The target is a peptidylprolyl isomerase from leotiomyceta.

Target sequence: MATQLNKKLNQAGNGTDFPKAGDTITMAYTGWLHEPSKADADFKGNQFDSSVGRGDFQTRIGVGQVIQGWDQLVPQMSLGEKATLTIPGNLAYGDRGYPGLIPKNATLIFDVHLKAINNKKA

Starting nanobody, numbered sequentially rather than by an antibody scheme: ELQLVESGGGLVQAGGSLTVSCAASGFAISRWHMHWSRQAPGKERELVATIFRDGSTYYADTVKGRFTISRDNAKNTLYLQMNSLKPEDTAMYYCARVRMPDRDLGYWGQGTQVTVSG

Backbone model:
Amino acid sequence: MATQLNKKLNQAGNGTDFPKAGDTITMAYTGWLHEPSKADADFKGNQFDSSVGRGDFQTRIGVGQVIQGWDQLVPQMSLGEKATLTIPGNLAYGDRGYPGLIPKNATLIFDVHLKAINNKKA
Amino acid sequence: ELQLVESGGGLVQAGGSLTVSCAASGFAISRWHMHWSRQAPGKERELVATIFRDGSTYYADTVKGRFTISRDNAKNTLYLQMNSLKPEDTAMYYCARVRMPDRDLGYWGQGTQVTVSG
Repeated sequence: MATQLNKKLNQAGNGTDFPKAGDTITMAYTGWLHEPSKADADFKGNQFDSSVGRGDFQTRIGVGQVIQGWDQLVPQMSLGEKATLTIPGNLAYGDRGYPGLIPKNATLIFDVHLKAINNKKA
Repeated sequence: ELQLVESGGGLVQAGGSLTVSCAASGFAISRWHMHWSRQAPGKERELVATIFRDGSTYYADTVKGRFTISRDNAKNTLYLQMNSLKPEDTAMYYCARVRMPDRDLGYWGQGTQVTVSG
């Protein structure tokens, strides 16, 4: 079964404010490698990174500064939303991976919390 | 303000040694995976070494056994000790904080040039 790009809603945001291309977003995230044998843990394998406890992640969205899966899914999140993103390798780090951290063509799982869009905070 | 400032590059003869440094401000390097990358003119960027949050390390095959990544958490500074240098190590060396889900490797400074002659 091929892993597809997917956003699973965990907690609704405000339902009205969505990021647009070029907006600066502030996101809390944790990322894991997808592990097919860990269905009971939402397929969360080895954790490769997290913003929790270190300060939130700020980026411009929809403009190629982040992996393609984020650029596609994050604009579908409303302010304050918490979600789990499943991002197949071709929309993540692809053939290159991130040596020592992300295997080639790895599918990634992110828990995300959209905390701000530009100056508007959740 | 977050900053990474690379320094310590220079000209060195083949077989020699050099240490490059990366001074960080605005965040604690101990809480992040940190890496060195390099880019020679006309070549693609190459990951050189990573020090993970837990202190474990990764080295590219091209530098394993010759280079050592380390950090001084009190000085908030990342280091790359380069021994047995070869002309093919000539490159601009950049440090970065590993920031998933960034698309690129996260070059934050201007880099420091290492040139190996002979």

Nothing here comes from an assay; structures and effects on binding are all computed.

The first candidate, with R31W in CDR1 and P101M in CDR3, should bind less avidly than the starting design. W31 keeps arginine's contacts with target R54. M101 sits, like proline, against target Y29, F57 and W70 and also reaches F110, but the binder's neighboring D102 loses its contacts. The longer side chain may disturb the loop, though either swap could be responsible.

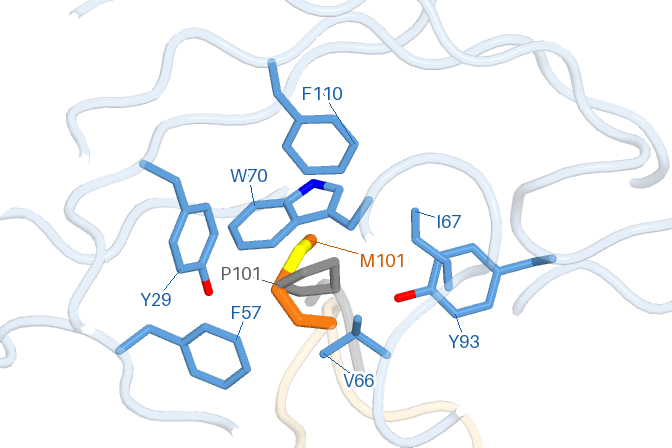
P101M, old side chain gray and new orange, with target residues including Y29, F57 and W70 in blue. Dashes in these pictures mark polar contacts in a single prediction; the description keeps to bonds found in a majority of the models.

P101V alone is predicted to loosen the grip. Valine occupies the same aromatic pocket, adds target F110 and keeps the backbone hydrogen bond to target I67. The contacts don't explain the loss; perhaps proline's ring holds CDR3 in a shape that fits.

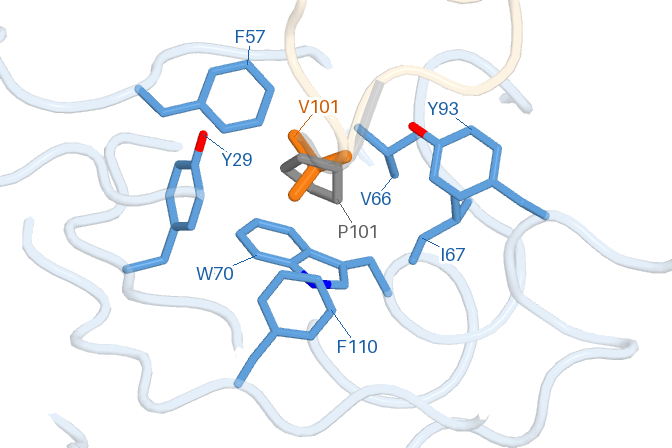
P101V with target Y29, F57, W70 and F110.

Pairing R31S with the CDR3 swap R99T seems to help predicted binding. Serine preserves the packing and backbone hydrogen bond to target R54, while threonine stays against target F57 but gives up a hydrogen bond to the Q58 backbone. Binder T50 and L105 gain packing on target Y98 and Y93, respectively. Less positive charge near R54 may contribute, but neither swap is isolated. Both carry forward.

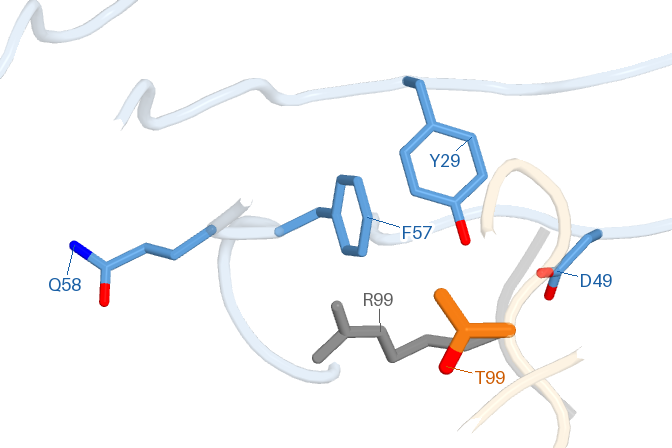
R99T with target F57 and Q58.

The takeaway for S31D with L105R is that modelled binding deteriorates against the best design so far. Aspartate offers target R54 an opposite charge, yet forms no salt bridge and loses the backbone hydrogen bond. In CDR3, leucine lies across target Y93, R96 and Y98, whereas arginine retains only Y98, possibly repelled by R96.

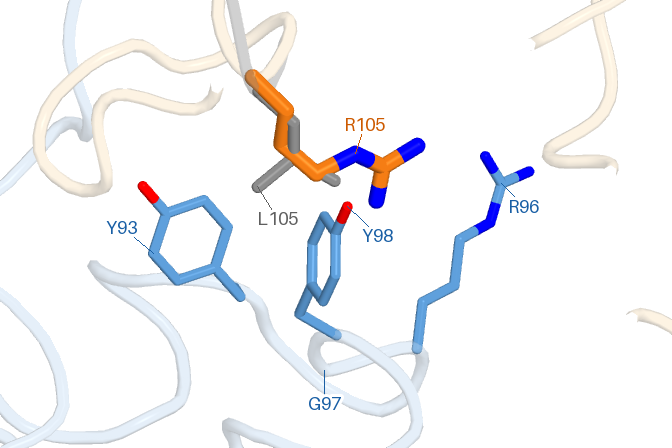
L105R with target Y93, R96 and Y98.

M100V with R103D, both in CDR3, is computed to be unfavorable. Methionine spans a hydrophobic patch of target F48, Y93, Y98, L101 and I102, and the shorter valine misses Y98. Aspartate gains a salt bridge to target R96 but forfeits hydrogen bonds to G64, Q65 and R96. One charge pair apparently cannot cover these losses.

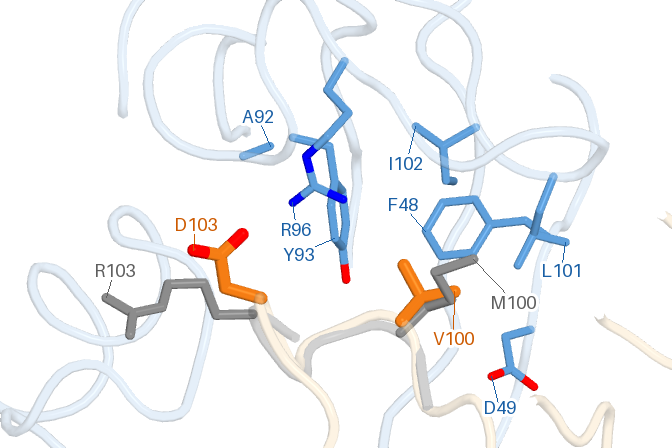
M100V and R103D with target F48, Y93, R96 and L101.

The candidate with W32D in CDR1 and F52L in CDR2 is expected to bind less tightly than the best design so far. Aspartate still lies against target R54, as tryptophan does, and adds a salt bridge. Leucine keeps target L101 but loses G100, and binder S31 and T50 each drop a hydrogen bond. Giving up two aromatic faces may cost more than charge pairing returns.

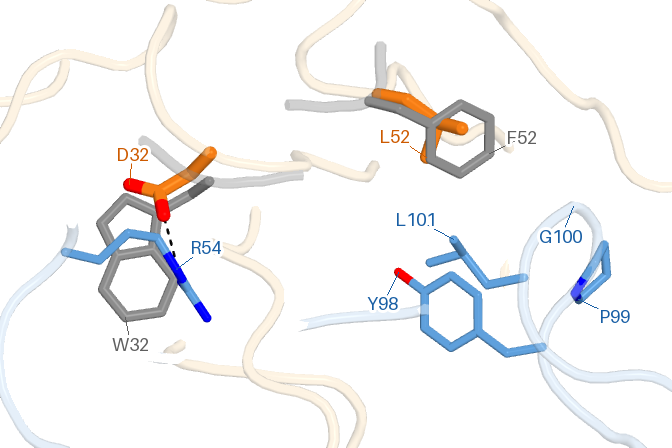
W32D and F52L with target R54, G100 and L101.

Altering CDR2 by R53E weakens the predicted hold. Glutamate turns a like-charge encounter with target R54 into a salt bridge, but arginine's hydrogen bond to the target S50 backbone goes. Pairing charges means stripping water from them, which may cancel the attraction here.

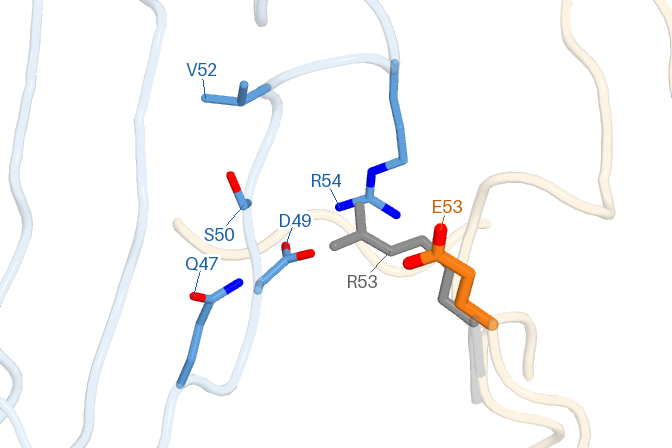
R53E with target D49, S50 and R54.

T50V in CDR2, together with R103Y, appears to hurt modelled binding. Valine still touches target Y98 but has no hydroxyl to hydrogen-bond with it. Tyrosine keeps the loop's backbone bonds and adds packing on target I67, while losing arginine's bond to the G64 backbone. Either missing polar contact could matter.

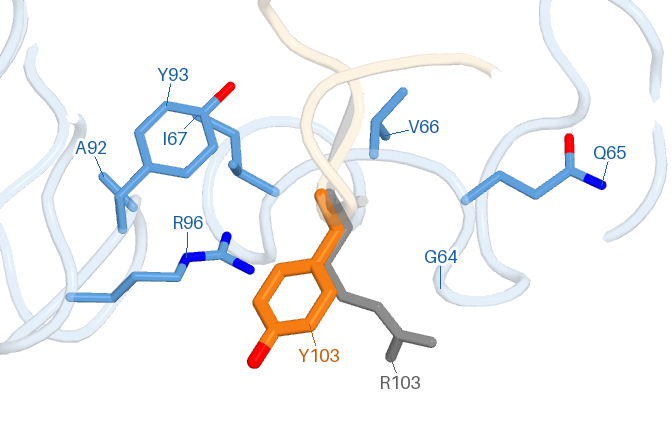
R103Y with target G64, Q65, V66 and I67.

For I29V with S31R, both in CDR1, the upshot is poorer predicted binding. Neither residue at 29 makes a lasting contact with the target. The restored arginine keeps serine's contacts and even adds a hydrogen bond to the target G53 backbone, so the contacts leave this unexplained, though repulsion from target R54 is possible.

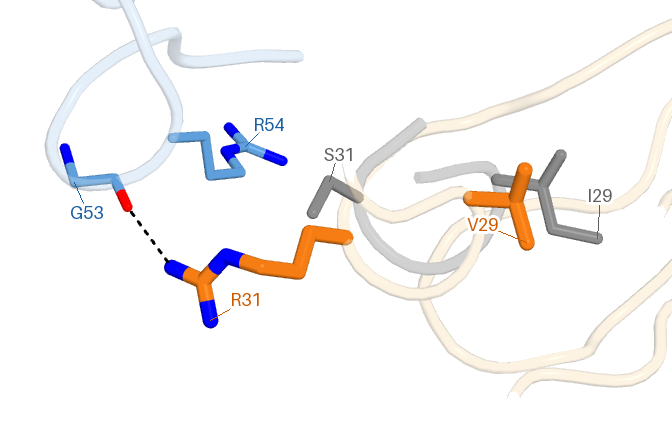
S31R and I29V with target G53 and R54.

R53N with Y58R, both in CDR2, comes out unfavorable in the prediction. Asparagine removes the like charge near target R54 but also lets go of S50. Arginine takes tyrosine's place against target P99 and touches G100, yet an aromatic face may suit a proline ring better. Binder S31 also loses its backbone hydrogen bond.

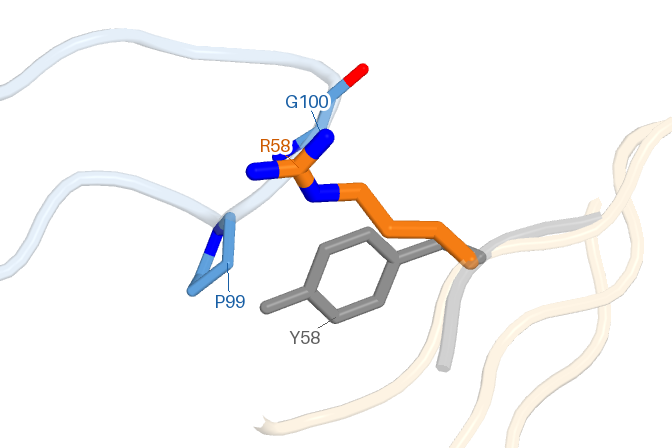
Y58R with target P99 and G100.

The candidate carrying P101K and L105P should bind far less avidly than the best design so far. Lysine leaves the aromatic pocket for target Q65 and V66, losing the backbone bond to I67, presumably because burying a charge there is costly. Proline at 105 keeps none of leucine's contacts, and the binder settles into a different position.

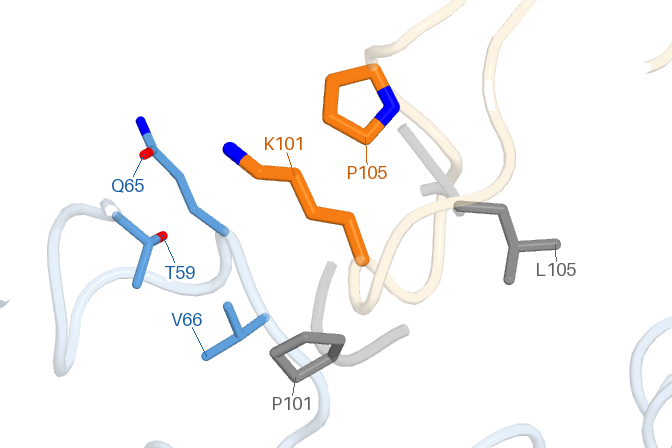
P101K and L105P with target T59, Q65 and V66, the old binder overlaid on the new pose.

With D102L in CDR3, the predicted grip stays about as it is, and the swap is not kept. Leucine adds packing on target F57 and Q65 and retains the hydrogen bond to Y93. That bond comes from the binder's backbone, which may explain why the side chain matters little.

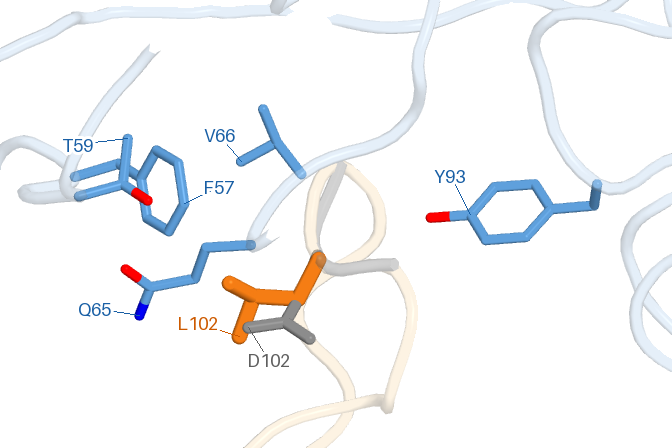
D102L with target F57, Q65 and Y93.

W32Y looks helpful to modelled binding and carries forward. Both rings rest against target R54, so the contacts alone don't account for the gain. Aromatic faces pair well with arginine's flat, charged end, and tyrosine may simply fit more comfortably.

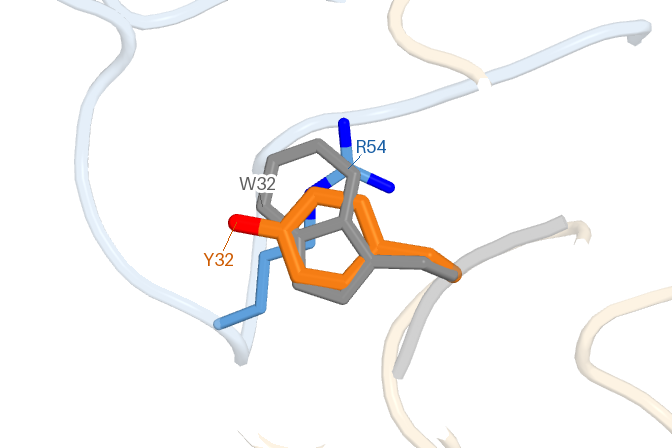
W32Y with target R54.

With D102R, computed binding holds roughly steady, so aspartate stays. Arginine keeps the packing on target F57 and the backbone bond to Y93, although binder H35 and T50 lose their hydrogen bonds to target Y98. Even reversing the charge seems tolerated here.

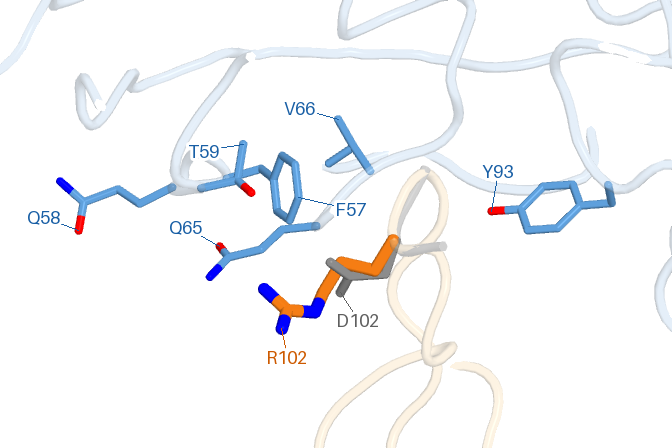
D102R with target F57 and Y93.

P101L with D102I is predicted to be strongly unfavorable. The binder can no longer be placed reliably on the target, so there are no new contacts to interpret. Since 102 tolerates leucine and arginine while every replacement of P101 accompanies a loss, the proline swap is the likelier cause, though isoleucine is never tested alone.

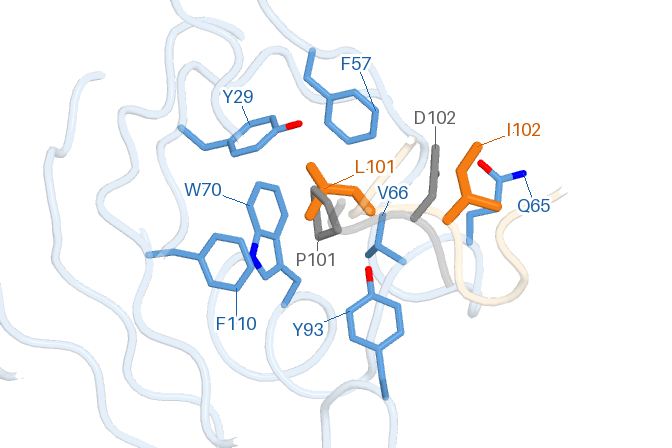
P101L and D102I with target Y29, F57, W70 and Y93.

The candidate with R53K and M100F should bind more avidly than the best design so far, and both swaps carry forward. Phenylalanine covers methionine's hydrophobic patch and adds packing on target D49, keeping the backbone bond to D49 but not the one to Y29. Its ring plausibly suits the target's aromatic F48, Y93 and Y98. Lysine makes no lasting contact, losing the bond to target S50 but also the like-charge approach to R54. Binder F52 gains packing on target Y98 and G100. Either swap may supply the benefit.

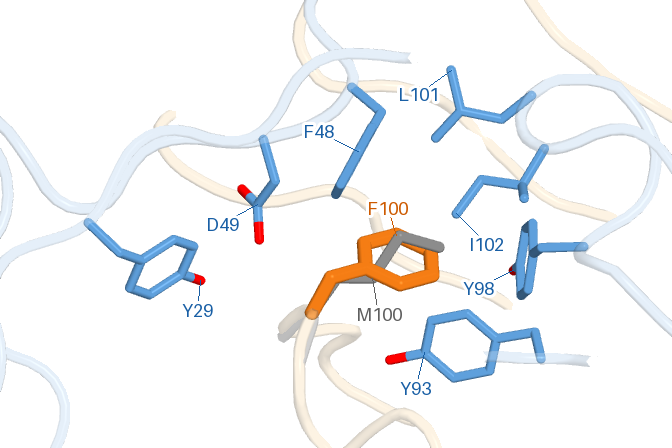
M100F with target F48, D49, Y93 and Y98.

Changing CDR1 by S31W and H35I greatly loosens the predicted grip. Tryptophan makes the same contacts with target R54 as serine. Isoleucine cannot reproduce histidine's hydrogen bond to target Y98 and only grazes it, while binder T50 and F52 lose their packing on that ring. This points toward H35I, without clearing S31W.

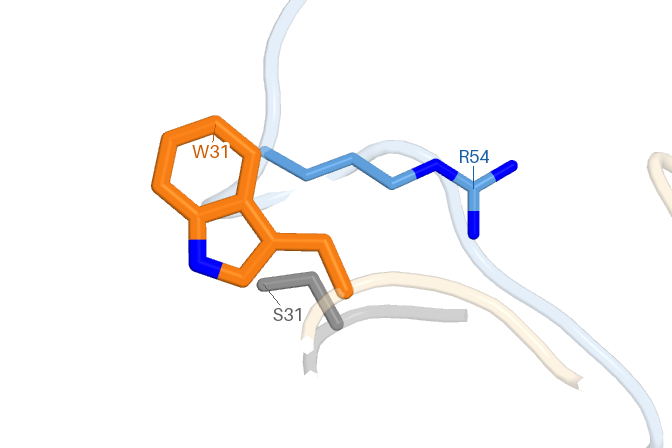
S31W with target R54.

The best design overall carries R31S, W32Y, R53K, R99T and M100F, and is predicted to bind far better than the start, with a confidently modelled interface.

Final sequence: ELQLVESGGGLVQAGGSLTVSCAASGFAISSYHMHWSRQAPGKERELVATIFKDGSTYYADTVKGRFTISRDNAKNTLYLQMNSLKPEDTAMYYCARVTFPDRDLGYWGQGTQVTVSG

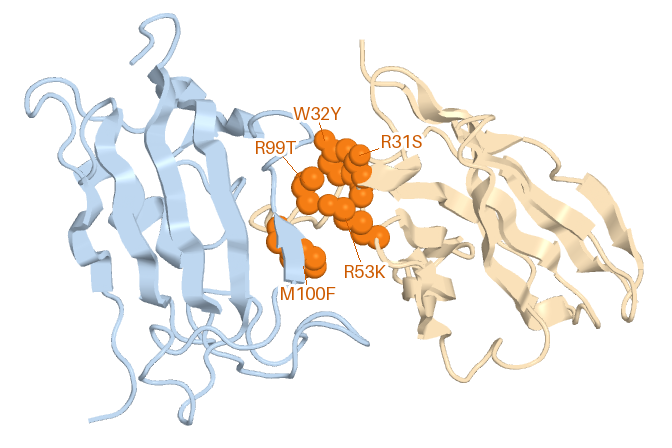
The final complex, target pale blue and binder pale orange, with side chains that differ from the start as orange spheres.

The predictions favor a binder anchored by CDR3. It has proline at 101 in the pocket of target Y29, F57 and W70, with a backbone bond to I67, and a large hydrophobic residue such as phenylalanine at 100. Arginine at 103 and leucine at 105 extend the contact, while 102 accepts varied side chains. Around target Y98, the predictions favor hydrogen bonds from binder H35 and T50, with aromatics at 52 and 58 covering the target's Y98 to L101 loop. Beside target R54, they favor tyrosine at 32 and, less certainly, a small neutral residue at 31.

They argue against replacing binder P101, especially with a charge, against shrinking the side chain at 100, and against removing the polar partners of target Y98. Salt bridges are a poor guide here: every candidate that adds an acid to pair with target R54 or R96 is predicted to bind worse.